The target was a nuclear transport factor 2 family protein from Sphingobacteriaceae, or possibly one domain of it. Its site comprised a helix near the N-terminus and a neighbouring strand and loop.

Target sequence: MKTTEINIQTQEILNEFYKNVSEKNANSIISLLSEDIDWYIVKSARLPWTGKQTEKSAIHKALQLLFDAHVDGDDELTPDHIFIDGYEAAVFGTMSRKVKMTGKRFTTTFCQRFTIKEGKITKFLMLEDTPEIEKAF

Starting 85-residue minibinder: GLNIIRVNIFPFIKYGKLYYALYVTQPDGSVVEITILVNSKEVEKLIKKLQKLRRERVRADGDPKKRKKIRKEMAKVVEKLIKLQ

Backbone model:
Amino acid sequence: MKTTEINIQTQEILNEFYKNVSEKNANSIISLLSEDIDWYIVKSARLPWTGKQTEKSAIHKALQLLFDAHVDGDDELTPDHIFIDGYEAAVFGTMSRKVKMTGKRFTTTFCQRFTIKEGKITKFLMLEDTPEIEKAF
Amino acid sequence: GLNIIRVNIFPFIKYGKLYYALYVTQPDGSVVEITILVNSKEVEKLIKKLQKLRRERVRADGDPKKRKKIRKEMAKVVEKLIKLQ
């Protein structure tokens, strides 16, 4: 498979990930992950969905906590640069959500790293401005 | 009609909704950005078709007749996407 064909495949998986996130569909997101997934969102005790996960069932619970904490119909997740190098991708952008419990909004820069193997995501890393997010909780 | 050399497709979420930014490269090298809101299953199907055409275009490297056919089909899909907005 040519490098450009691999890049398109990686982009397709990213597109499906973003689609499933937009639908808040934890089952569909999990279906994109390998069984040996390395999942990490920078850990915060105030943000119960964060931290390292290696089990799909734990990631499913974390995603449900994340979706349940925020107001529907108000999310922004807007990449400004996407770098694709074969089976590796990096996404940089801006994320904004309104917190149900407080009514407050946070806005943060973020970056995500995806690693693809055999058509599945084997590594997901999300970095964000955690102190800024915590202000809204 | 649009005259398309290639299309790149990037997702974004705004107002809790899925969008695609289409970057359409034209024969003169210029790039037109077209924003598509995913507002129906028909739009979803057309985005999937566009992704399939992108793969087919890459696989058709070295076959200019096949690439020309694929580019014409890409233009039809993009025009339908615009009409559904």

All structures were computed, as was each verdict on whether a change strengthened, weakened or maintained binding. The starting design served as the initial lead, and changes always refer to the binder.

The interaction between the target and the p.Tyr15Leu mutant was predicted to be essentially unaffected. Both residues at this loop position formed a backbone hydrogen bond with target Asp75, which suggested that the side chain mattered little. The current lead was kept.

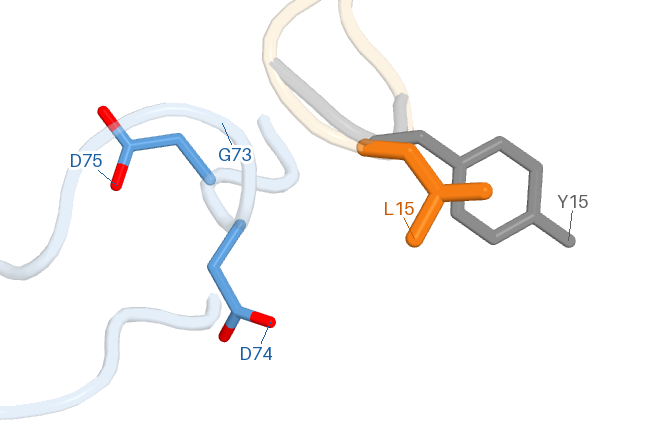
Close-up of p.Tyr15Leu near target Gly73, Asp74 and Asp75, with the old side chain gray, the new one orange and target residues blue. Each close-up shows one of several predicted models, with close polar atoms joined by dashes; some don't hold up in repeat predictions, and the text doesn't count them.

Benchmarked against the current lead, the p.Leu18Glu, p.Arg54Ser mutant ranked lower for predicted binding. Leu18, on the binder's second strand, had rested against target Lys19, whereas glutamate found no stable partner despite its complementary charge. In the first helix, position 54 exchanged packing on target Ile8 for a hydrogen bond to Glu76. The binder sat differently, possibly through loss of these nonpolar contacts.

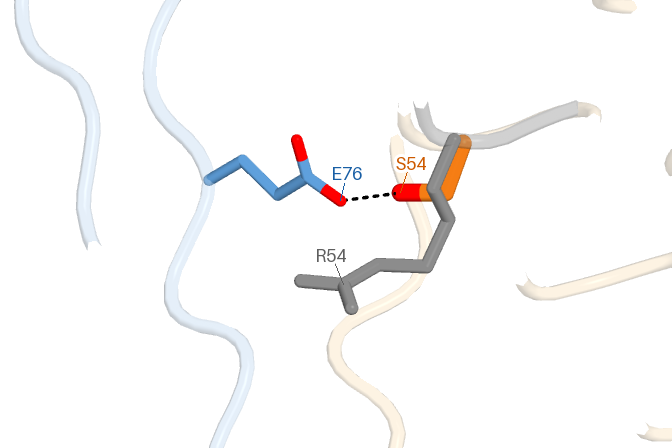
Close-up of p.Arg54Ser and target Glu76, with the old binder superposed on the new pose.

Applied together, p.Phe10Arg, p.Pro11Glu and p.Arg55Lys were predicted to be highly detrimental to binding. In the binder's first strand, Phe10 had touched target Gln11 and Ile82, and Pro11 target Asn15 and Tyr18; helical Arg55 had formed a salt bridge with target Glu12. The mutant could not be placed reliably, perhaps because charges suited that partly hydrophobic surface poorly.

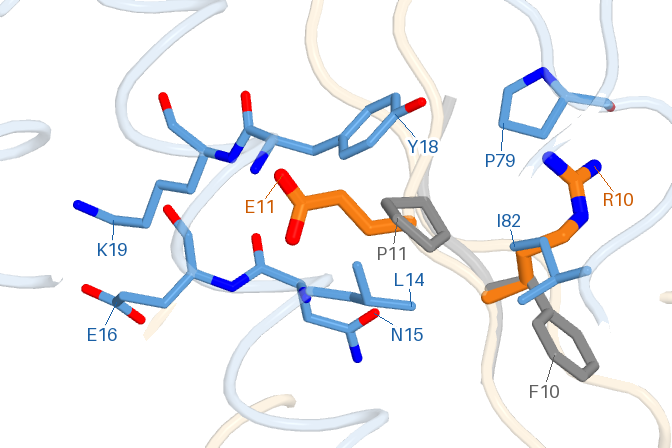
Close-up of p.Phe10Arg and p.Pro11Glu near target Asn15, Tyr18 and Ile82, with the mutant superposed on the earlier pose.

With p.Ile13Met and p.Leu18Phe, the modelled interaction suffered. Methionine retained the first strand's backbone bond to target Leu77 but lost isoleucine's contacts with Tyr18 and Val21. Binder Phe18 added contacts with target Tyr18 and Ser22, and binder Glu44 reached Lys19. These gains may not have replaced the fit of a branched side chain between the target's helix and strand.

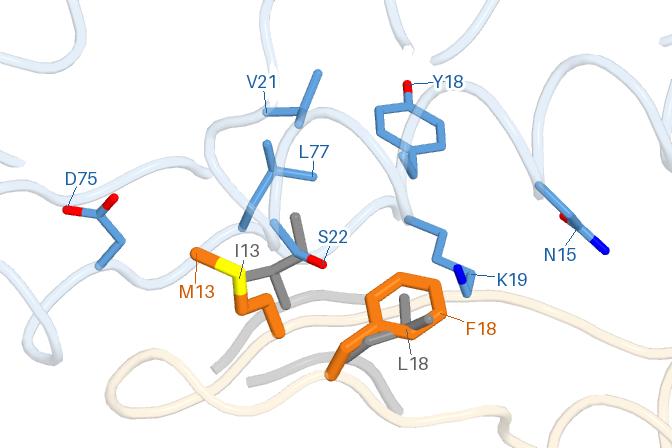
Close-up of p.Ile13Met and p.Leu18Phe with target Tyr18, Lys19, Val21, Ser22 and Leu77.

The p.Ile13Phe, p.Tyr20Phe, p.Arg54Gln mutant ranked far below the current lead for predicted binding. No dependable pose emerged, so the fates of binder Tyr20's contact with target Asn15 and Arg54's with Ile8 were unknown. A rigid ring may have fitted badly in the space Ile13 occupied, although no change was isolated.

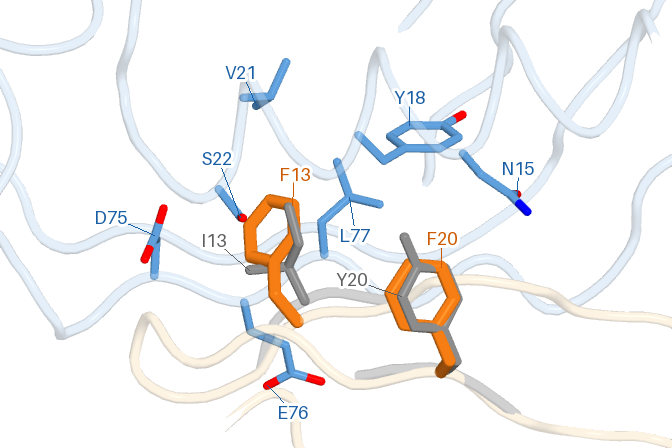
Close-up of p.Ile13Phe and p.Tyr20Phe with target Asn15, Tyr18, Val21 and Leu77.

On its own, p.Gln51Phe was predicted to be detrimental to binding. This first-helix position kept its contact with target Glu12 and added Asn15, while binder Arg54 gained a hydrogen bond to Gln11. The extra contacts did not explain the decline, though such polar neighbours may have preferred an amide to a hydrophobic ring.

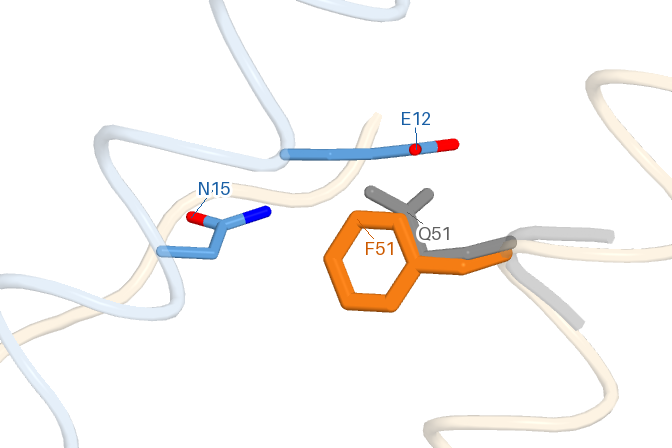
Close-up of p.Gln51Phe with target Glu12 and Asn15.

The computed interaction of the p.Lys14Arg mutant with the target weakened. Lysine, in the binder's first strand, had only grazed target Asp75 and Glu76, whereas arginine lay against Glu76 and formed a salt bridge. That apparently favourable pairing left the result unexplained.

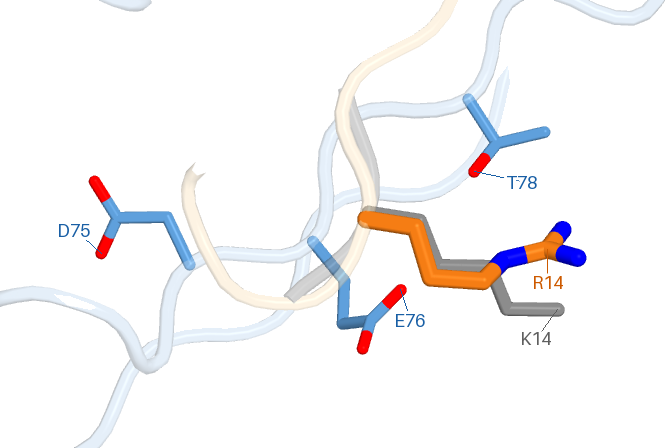
Close-up of p.Lys14Arg with target Asp75, Glu76 and Thr78.

Compared with the current lead, p.Arg54Tyr ranked higher for predicted binding and replaced it. Both residues packed against target Ile8, a hydrophobic partner that may have favoured an uncharged neighbour. Elsewhere, the backbone hydrogen bond of binder Ile9 moved from target Gln11 to Asn15, Leu18 reached target Ser22, and Glu44 reached target Lys19. Binder Ile13 and Gln51 lost contact with target Tyr18 and Glu12, respectively.

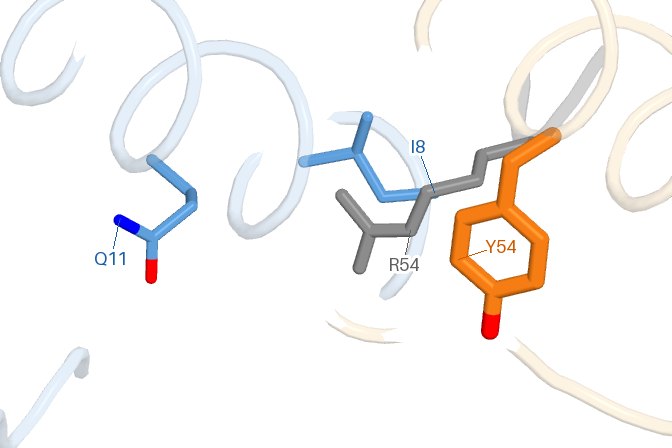
Close-up of p.Arg54Tyr with target Ile8 and Gln11.

Introduced together, p.Pro11Ala, p.Glu73Lys and p.Ala75Glu were predicted to benefit binding, and all were carried forward. Alanine gave up proline's contact with target Tyr18 but formed a backbone hydrogen bond to Asn15, plausibly because it has the amide hydrogen that proline lacks. Binder Gln51 also bonded to Asn15 and regained target Glu12, and Ile9 recovered its bond to target Gln11. The other changes, in the binder's second helix, made no lasting target contact, but indirect contributions could not be excluded.

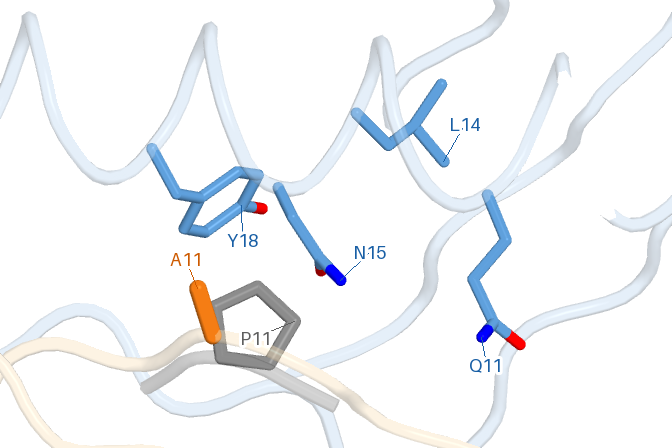
Close-up of p.Pro11Ala with target Gln11, Leu14, Asn15 and Tyr18.

In the p.Ile9Arg, p.Phe12Tyr mutant, the predicted interaction suffered severely. Tyrosine lay on target Thr78 as phenylalanine had. Arginine kept the backbone bond to target Asn15 but not that to Gln11, and binder Gln51 lost its own bond to Asn15. Removing an unfavourable approach between binder Glu44 and target Glu23 apparently did not compensate.

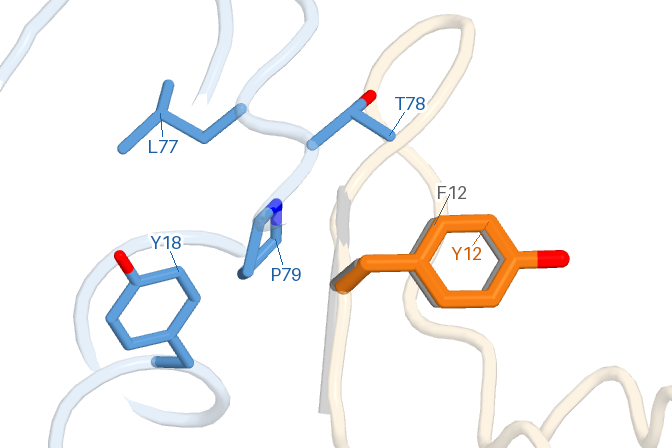
Close-up of p.Phe12Tyr with target Tyr18, Leu77, Thr78 and Pro79.

The p.Phe10Tyr, p.Tyr54Gln mutant outranked the current lead for predicted binding and succeeded it. Position 10 still touched target Gln11 and Ile82, and position 54, still uncharged, remained on Ile8; binder Val58 gained contact with target Glu5. Tyrosine's hydroxyl may have suited the partly polar patch, but the contacts barely differed and neither change could be credited alone.

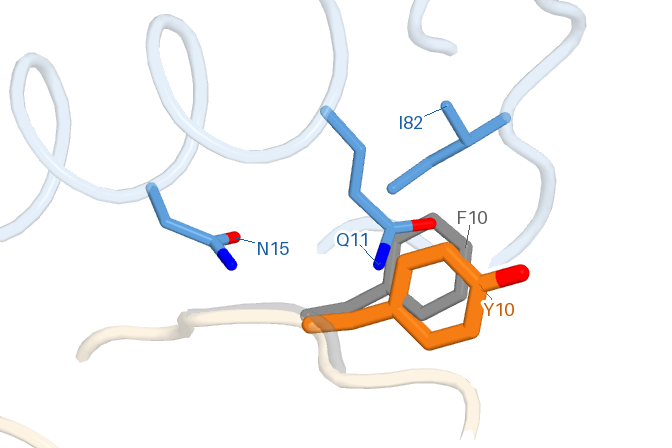
Close-up of p.Phe10Tyr with target Gln11, Asn15 and Ile82.

Applied to this binder, p.Tyr15Arg with p.Gly16His was predicted to be strongly detrimental to binding. Both loop positions kept their backbone bonds to target Asp75, and histidine added contacts with target Lys24 and Gly73, but binder Ile13 lost its contact with Asp75. Since position 15 had tolerated leucine, loss of glycine's conformational freedom was a plausible, unproven cause.

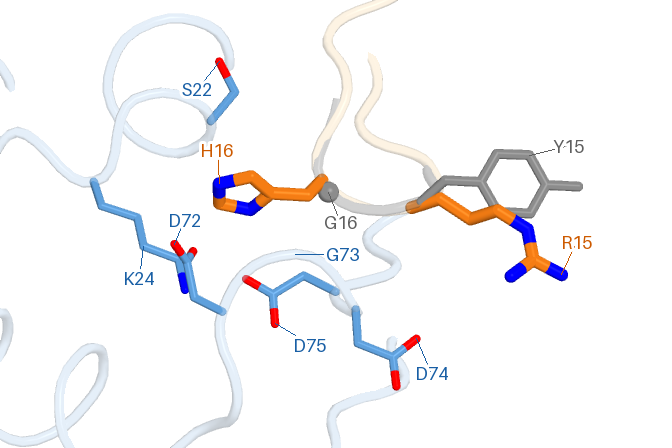
Close-up of p.Tyr15Arg and p.Gly16His with target Lys24, Gly73 and Asp75.

With p.Ala11Pro, p.Ile13Pro and p.Gln51His, the modelled interaction deteriorated sharply. The binder shifted: Pro11 moved to target Pro79 and Asp80, Pro13 merely brushed Gln11 and Ile82, and His51 scarcely reached Thr78. The original positions' bonds to target Asn15 and Leu77 disappeared, consistent with proline's inability to donate a backbone hydrogen bond.

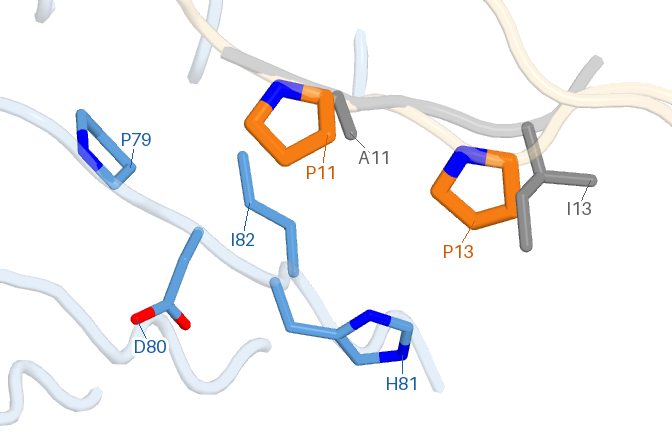
Close-up of p.Ala11Pro and p.Ile13Pro near target Pro79, Asp80 and Ile82, with the old binder superposed on the new pose.

Measured against the current lead in prediction, p.Lys14Asn ranked far lower for binding. Lysine had by then settled against target Glu76, whereas the mutant had no credible placement. A long, positive side chain may have been needed beside this acidic stretch, although the earlier arginine result showed that those properties were not sufficient.

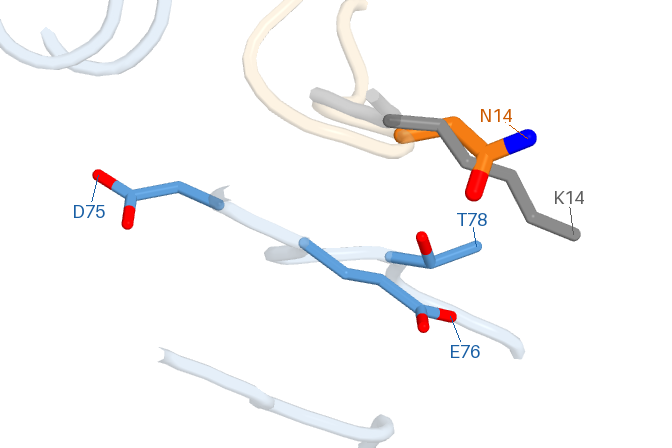
Close-up of p.Lys14Asn near target Asp75, Glu76 and Thr78, with the mutant superposed on the earlier pose.

In combination, p.Phe12Tyr, p.Lys14Arg and p.Tyr15Lys were predicted to be roughly neutral for binding, and the current lead stood. Tyr12 stayed on target Thr78, Arg14 formed a salt bridge with Glu76, and Lys15 added a backbone bond to Glu76, while binder Ile13 lost contact with target Tyr18. Gains and losses may have cancelled. Tolerance of Tyr12 here pointed to p.Ile9Arg as the likelier cause of the earlier decline with that pair.

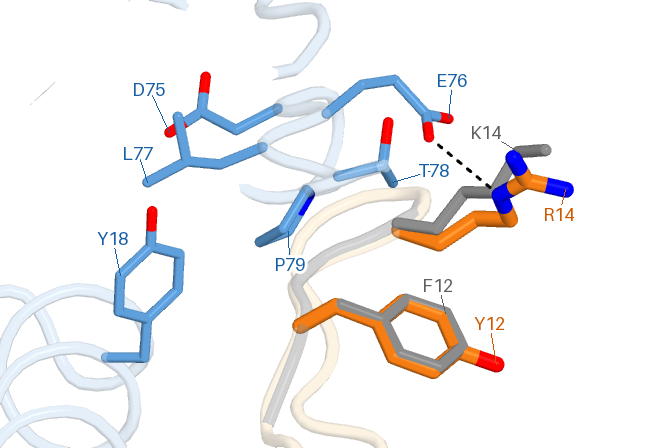
Close-up of p.Phe12Tyr and p.Lys14Arg with target Tyr18, Glu76 and Thr78.

The interaction between the target and the p.Ile9Met, p.Tyr10Phe, p.Ala11Pro mutant was predicted to suffer greatly. Binder positions 9, 11 and 51 all lost their hydrogen bonds to target Asn15, and Phe10 kept Ile82 but lost Gln11. New contacts of Pro11 with target Tyr18 and Arg55 with target Ile8 seemingly could not offset the broken network.

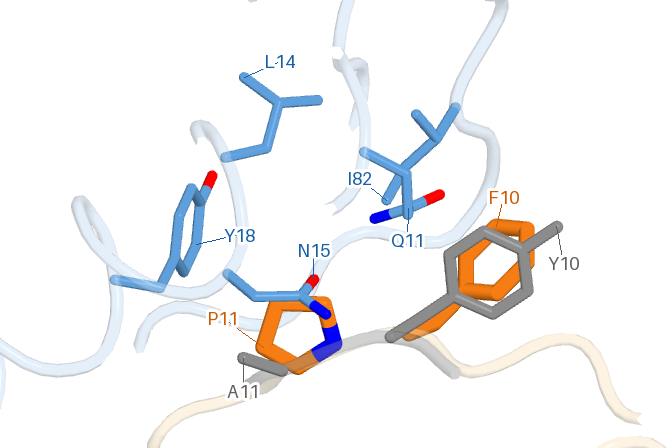
Close-up of p.Tyr10Phe and p.Ala11Pro with target Gln11, Asn15, Tyr18 and Ile82.

The best design overall carried p.Phe10Tyr, p.Pro11Ala, p.Arg54Gln, p.Glu73Lys and p.Ala75Glu. It ranked far above the starting design for predicted binding, with a confidently modelled interface.

Final sequence: GLNIIRVNIYAFIKYGKLYYALYVTQPDGSVVEITILVNSKEVEKLIKKLQKLQRERVRADGDPKKRKKIRKKMEKVVEKLIKLQ

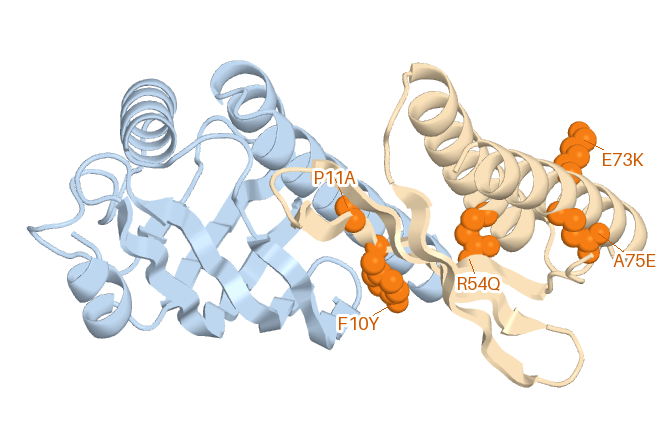
The final complex, with the target pale blue, the binder pale orange and side chains differing from the start as orange spheres.

The predictions favoured a binder whose first strand and loop paired through the backbone with target Leu77 and Asp75, with branched Ile13 between the target's helix and strand. They also favoured hydrogen bonds to target Asn15 from Gln51 and the backbones of Ile9 and Ala11. The preferred designs had aromatic residues at binder positions 10 and 12, lysine at 14, glycine at 16, leucine at 18 and uncharged tyrosine or glutamine at 54, while position 15 was more permissive. Binder Val58 covered target Thr4, Glu5 and Ile8, and Glu44, Arg55, Arg59 and Asp61 paired with target Lys19, Glu12, Glu5 and Lys2, respectively, although Val58 and most of these charges were never varied.

Single changes argued against phenylalanine at binder position 51 and asparagine or, less strongly, arginine at 14. Combined changes argued more tentatively against proline at 11, charges at 9 to 11, and replacing Ile13 or Gly16. Added contacts alone were a poor guide to predicted binding.